The target is a bacterial nucleotidyltransferase family protein.

Target sequence: MKLTREYVLEQLEQHAEELRAFGVTRIGLFGSVARGEASEDSDLDFVIELKEYTSDAFFDTAFFLEDLFGCKVDIGTIRSIRPELKDQILSEAVYAETI

Starting binder, a nanobody, numbered sequentially along its chain: DVQLVESGGGLVQAGGSLRLSCAASGFTFSSSAMYWGRQAPGKGREWVSGIDPGDGSTAYASSVKGRFTISRDNAKNTLYLQMNNLKPEDTALYYCVKRDESSWLSRPFGFRFGYWGQGTQVTVSS

The two are predicted to dock like this:
Amino acid sequence: MKLTREYVLEQLEQHAEELRAFGVTRIGLFGSVARGEASEDSDLDFVIELKEYTSDAFFDTAFFLEDLFGCKVDIGTIRSIRPELKDQILSEAVYAETI
Amino acid sequence: DVQLVESGGGLVQAGGSLRLSCAASGFTFSSSAMYWGRQAPGKGREWVSGIDPGDGSTAYASSVKGRFTISRDNAKNTLYLQMNNLKPEDTALYYCVKRDESSWLSRPFGFRFGYWGQGTQVTVSS
């Protein structure tokens, strides 16, 4: 099944309580799915912000998102973005509104 | 091709110990971050522990910290999880996980799912 930006954002909104429980304060979708250019083989690309940058907060979120969408998920914090790509990625990201 | 084969699971009484192994092949093990994950019956998968290549820095889920120890033997391409003071809530299928490289993330603060093993069952009786 091909994932759309709208479906992904809707799923994030529906699971906002779980994401907040992990400590997520913002989650943004970027990459081919966010641009409407996804194929059946596209990864989901997420940039997140956390209340506290702990291993539990990060990995609970990462494992949850892969289970939720059933596809490869590429997840990182703003700090983990390669510096040369940071402005491009952050300008492209579309954030879930209820987190 | 990447292969991850877990072993060492079994039935153990609460308070007991088990040592899990993961035999890895098909990639440069010594350069890869490796993780353990688990899935309890009727629940989603959760992270357990991770170990970086290079300096071997480790991280643990708060639920297992102090009881579990992750380690690796690069000469044998093997990942280990020593599990002590096991509790019934540790009952799960335990998976070895290899992280993939990402085109936009720098280590160590990013995660991209790669390959999962088939898992080894750990059952802790009360």

Every verdict on binding here comes from a computed assessment of a predicted structure, so neither structures nor outcomes are measured.

## Mutant 1: position 111

Problem: Does histidine in place of Phe111, in the binder's CDR3 loop, leave predicted binding better or worse than in the starting design, our baseline?

Solution: Neither; it looks about equal. Histidine, like phenylalanine, rests against target Phe58 and Phe59 and keeps a backbone hydrogen bond with target Ile75. The site seems to tolerate a more polar ring, but the edit is not kept.

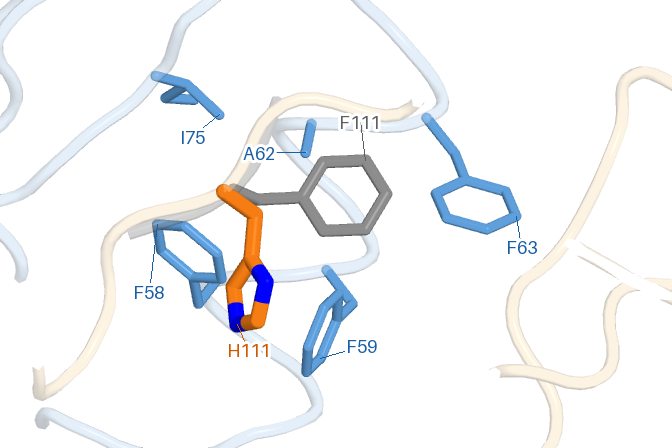
Histidine (orange) in place of Phe111 (gray), with target Phe58, Phe59 and Ile75 among the residues in blue. Each close-up shows one of several predicted models, with close polar atoms joined by dashes; the text goes by what most predictions agree on, which may be fewer bonds.

## Mutant 2: position 103

Problem: Is binding enhanced by aspartate in place of Ser103 in CDR3?

Solution: No, the prediction is that it is diminished. The serine's backbone hydrogen-bonds to target Arg82, whereas aspartate finds no steady partner and the binder shifts. An added negative charge may be unwelcome in a loop that lies against target Asp45 and Asp74.

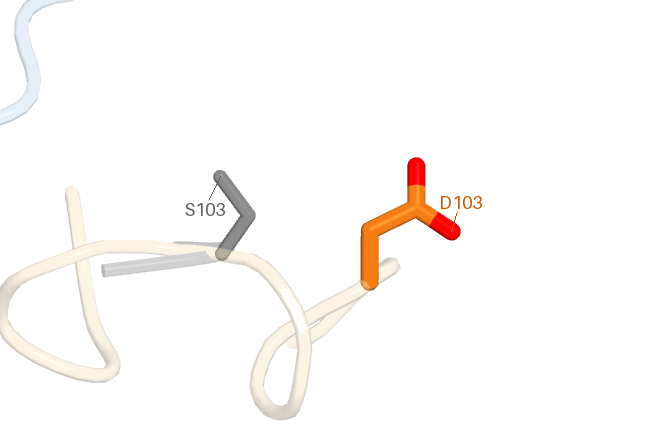
Aspartate in place of Ser103, with the old binder laid onto the new pose.

## Mutant 3: position 106

Problem: Does leucine in place of Ser106 in CDR3 weaken or strengthen the modelled association?

Solution: It does neither. The serine side chain's hydrogen bond to the backbone of target Ser80 gives way to packing against target Arg82. The backbone-to-backbone bond with Ser80 survives, which may be why the exchange matters little.

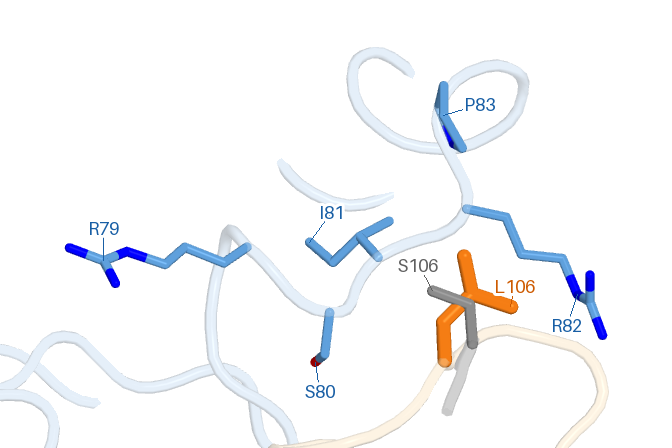
Leucine in place of Ser106, beside target Ser80, Ile81 and Arg82.

## Mutant 4: position 113

Problem: Where does tyrosine in place of Phe113 in CDR3 belong: stronger binder, weaker binder or no change?

Solution: Weaker binder, by prediction. Phenylalanine lies against Ala62, Phe63 and Glu66 on a target helix. Tyrosine leaves Ala62 and Phe63 for target Lys72 and a backbone bond with Val73, while binder Asp100 loses its salt bridge to Lys72. The added hydroxyl may fit poorly in the original, largely nonpolar site.

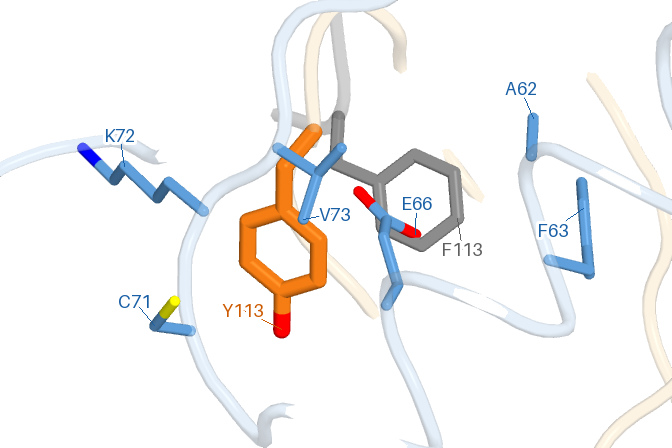
Tyrosine in place of Phe113, with target Ala62, Phe63, Glu66 and Lys72.

## Mutant 5: position 112

Problem: With aspartate in place of Arg112 in CDR3, is the binder stronger than the baseline?

Solution: No, it is predicted to be far weaker. Arginine forms a salt bridge with target Asp43 and lies against target Asp74. Aspartate puts a negative charge beside these carboxylates, probably turning attraction into repulsion.

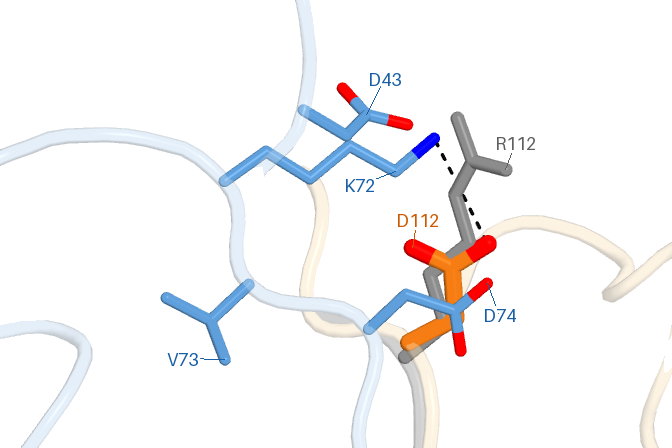
Aspartate in place of Arg112, near target Asp43, Lys72 and Asp74.

## Mutant 6: position 111

Problem: Would leucine in place of Phe111 hurt how the binder sticks to the target?

Solution: No, it is actually expected to help. Leucine keeps the same target partners, Phe58, Phe59 and the Ile75 backbone, so these alone do not explain the gain. A smaller hydrophobic side chain may let other residues settle: binder Trp47 now hydrogen-bonds to target Asp60 and binder Phe109 reaches target Ser55, though some contacts elsewhere lapse. This mutant becomes the baseline.

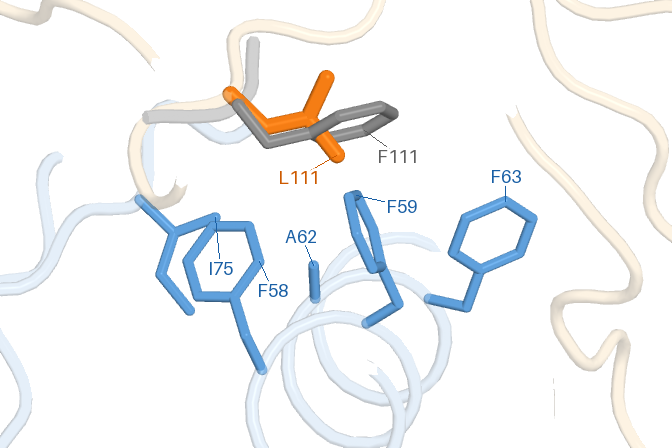
Leucine in place of Phe111, with target Phe58, Phe59 and Ile75.

## Mutant 7: position 109

Problem: Does glycine in place of Phe109 in CDR3 leave binding better or worse than the baseline?

Solution: Worse, as modelled. The ring spreads across target Tyr53, Thr54, Ser55, Phe58 and Thr77. Glycine gives up that packing and a backbone bond with Thr77, retaining only its backbone bond to target Ser80. Less buried surface and a floppier loop are plausible causes.

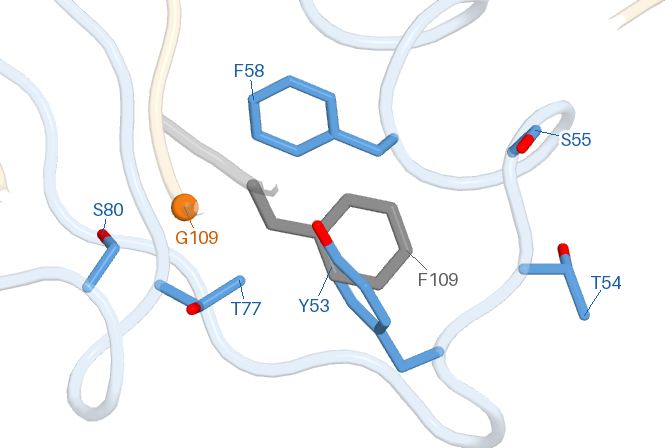
Glycine in place of Phe109, with target Tyr53, Phe58, Thr77 and Ser80.

## Mutant 8: position 112

Problem: With Leu111 now in the binder, is binding enhanced by aspartate in place of Arg112?

Solution: No, computed binding is greatly diminished. In this baseline, arginine makes salt bridges with target Asp43 and Asp74, and aspartate again faces them with a like charge. The leucine next door apparently does nothing to relieve the mismatch.

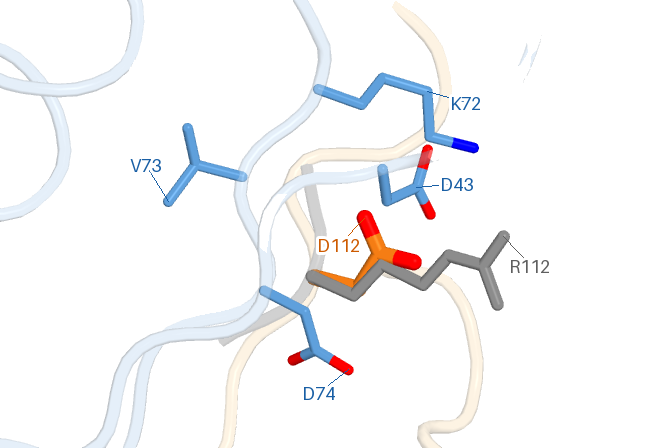
Aspartate in place of Arg112 in the Leu111 binder, near target Asp43 and Asp74.

## Mutant 9: position 104

Problem: Does tyrosine in place of Trp104 in CDR3 weaken or strengthen the association?

Solution: Neither, in the prediction. Both rings touch target Phe30 and Ile89, and the backbone bond with target Arg82 persists. Tyrosine gives up target Asp74 and Ile81 but reaches Leu85 and hydrogen-bonds to Asp45. Another large aromatic seems able to do this job, and the baseline keeps tryptophan.

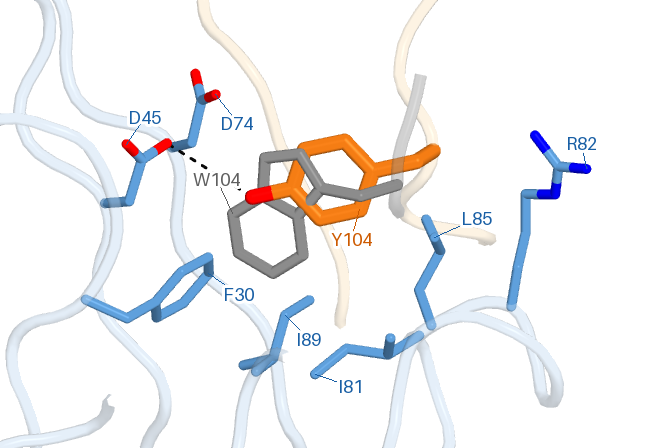
Tyrosine in place of Trp104, among target Phe30, Asp45, Leu85 and Ile89.

## Mutant 10: position 112

Problem: How would you classify asparagine in place of the binder's Arg112: stronger, weaker or no change?

Solution: A much weaker predicted binder. Asparagine hydrogen-bonds to target Asp74, but the salt bridges to target Asp43 and Asp74 are gone. Since a neutral residue also fares badly, avoiding repulsion seems insufficient; arginine's positive charge, and perhaps its reach, appear to matter.

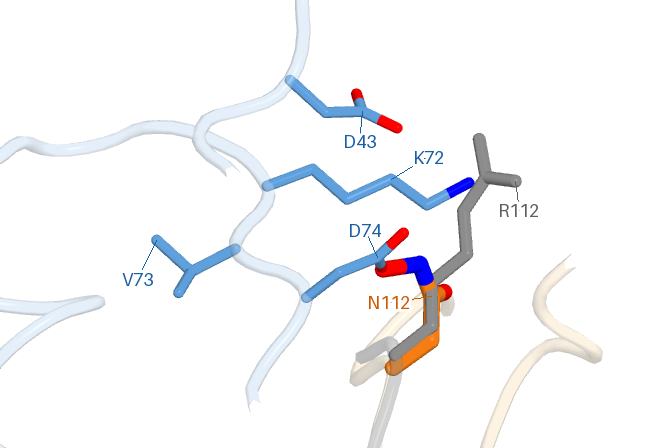
Asparagine in place of Arg112, near target Asp43 and Asp74.

## Mutant 11: position 35

Problem: Does histidine in place of Tyr35 in CDR1 make a stronger binder than the baseline?

Solution: No, a far weaker one by prediction. Either ring touches target Phe59, so the local contact does not explain the drop. The effect may be indirect, since binder Trp47 loses its hydrogen bonds to target Asp56 and Asp60.

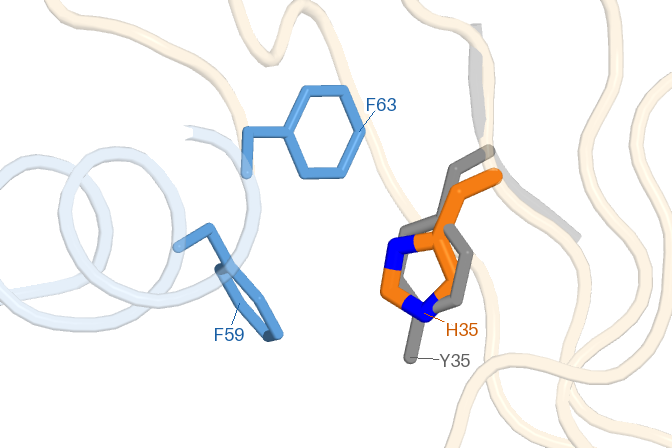
Histidine in place of Tyr35, beside target Phe59 and Phe63.

## Mutant 12: position 113

Problem: Would leucine in place of Phe113 hurt the binder's hold on the target?

Solution: Yes, it is predicted to hurt. Leucine still meets target Phe63 and Glu66 but no longer reaches Ala62. Tyrosine loses that same contact, which suggests that a plain phenyl ring fits this stretch of helix better than either a smaller or a more polar side chain.

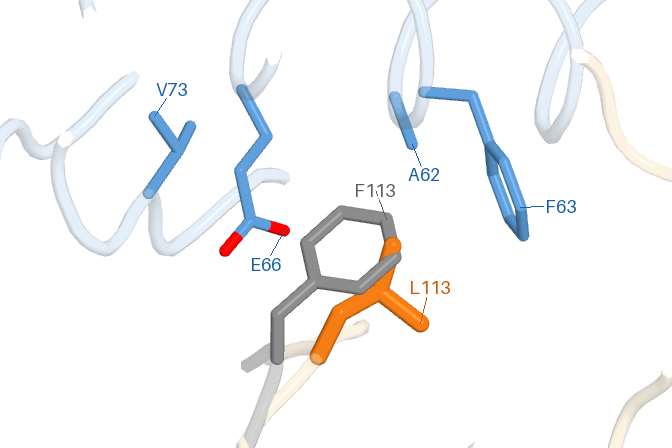
Leucine in place of Phe113, with target Ala62, Phe63 and Glu66.

## Mutant 13: position 105

Problem: Is binding better or worse than the baseline with histidine in place of Leu105 in CDR3?

Solution: Better, as computed. Leucine leans on target Asp74 and Ile75, but its side chain cannot hydrogen-bond. Histidine bonds to Asp74 and the Ile75 backbone while resting against target Gly76 and Ser80. Binder Trp104 also gains a bond to Asp74 and contact with target Phe46 and Ile75. A polar ring probably suits this polar spot better, and the edit joins Leu111 in the baseline.

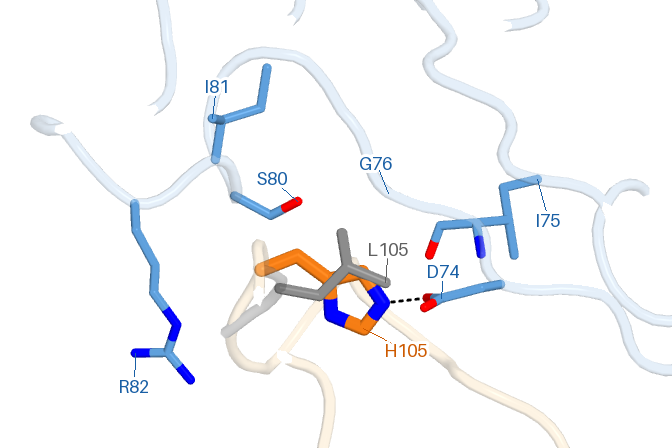
Histidine in place of Leu105, with target Asp74, Ile75, Gly76 and Ser80.

## Mutant 14: position 104

Problem: Is binding enhanced by lysine in place of the binder's Trp104?

Solution: No, it is predicted to fall sharply. Tryptophan nestles among target Phe30, Phe46, Ile75, Ile81 and Ile89 and hydrogen-bonds to Asp74. Lysine only grazes target Arg82, and the binder changes position. Unlike tyrosine, a flexible charged chain seems unable to fill this hydrophobic pocket.

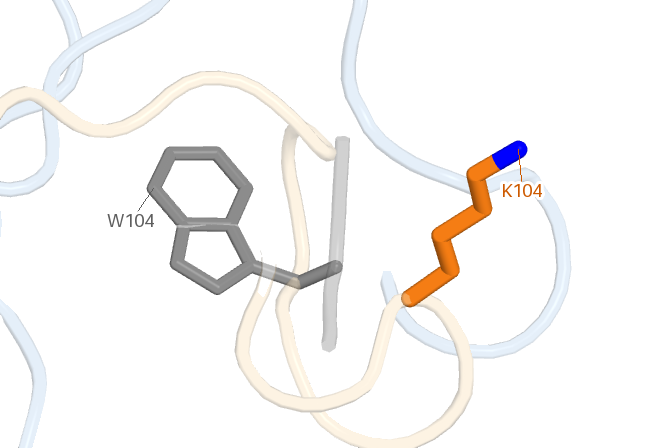
Lysine in place of Trp104, with the old binder laid onto the new pose.

## Mutant 15: position 108

Problem: Does threonine in place of Pro108 in CDR3 weaken or strengthen the modelled association?

Solution: It weakens it greatly. Proline merely brushes target Phe58 and Phe59. Threonine instead meets target Arg82 as the binder shifts, and binder Trp47 loses hold of target Asp60. Proline restricts its own backbone, so its value probably lies in shaping the loop.

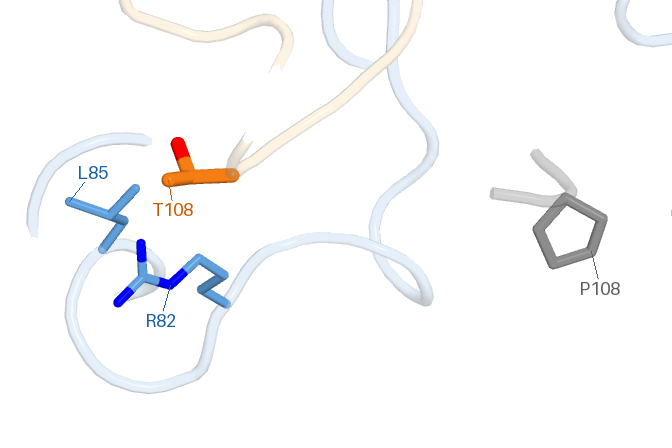
Threonine in place of Pro108, near target Arg82 and Leu85, with the old binder laid onto the new pose.

## Mutant 16: position 114

Problem: With arginine in place of Gly114 in CDR3, is the binder stronger than the baseline?

Solution: No, it is expected to be weaker. Glycine has only a glancing contact with target Lys72. Arginine gains a salt bridge to target Asp43 but presses its positive charge close to Lys72, which loses its salt bridge with binder Asp100. The new ion pair seems not to repay the disruption.

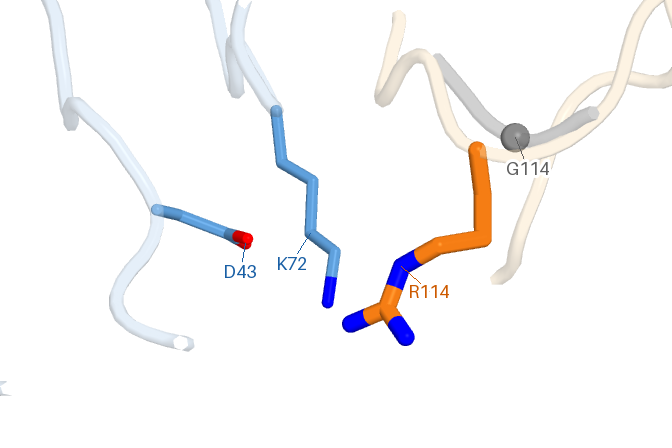
Arginine in place of Gly114, near target Asp43 and Lys72.

## What the predictions favor

The best design is mutant 13, carrying leucine in place of Phe111 and histidine in place of Leu105. It is predicted to bind far better than the starting design, and its interface is modelled with confidence.

Final sequence: DVQLVESGGGLVQAGGSLRLSCAASGFTFSSSAMYWGRQAPGKGREWVSGIDPGDGSTAYASSVKGRFTISRDNAKNTLYLQMNNLKPEDTALYYCVKRDESSWHSRPFGLRFGYWGQGTQVTVSS

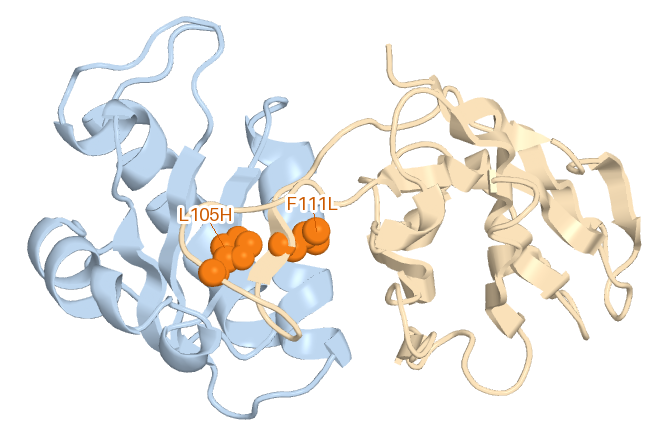
The final complex, with the target pale blue, the binder pale orange and binder Leu111 and His105 as orange spheres.

The predictions favor a binder that covers the target's hydrophobic surfaces, mostly with CDR3. That means a large aromatic, tryptophan or tyrosine, at binder position 104 against target Phe30 and Ile89, and phenylalanines at 109 and 113. At 111, leucine does better than either ring tried. Outside this loop, binder Tyr35 is worth keeping against target Phe59, and the binder's framework Trp47 covers much of the same helix, although no edit tests it.

Around target Asp43 and Asp74, the predictions favor polar partners on the binder: arginine at 112 for charge and histidine at 105 for hydrogen bonds. They also favor keeping Pro108 and Gly114, despite how little these touch the target. The binder edits they disfavor are an acid at 103, loss of the positive charge at 112, lysine at 104, removal of the ring at 109, a smaller or more polar side chain at 113, and an added positive charge at 114 beside target Lys72.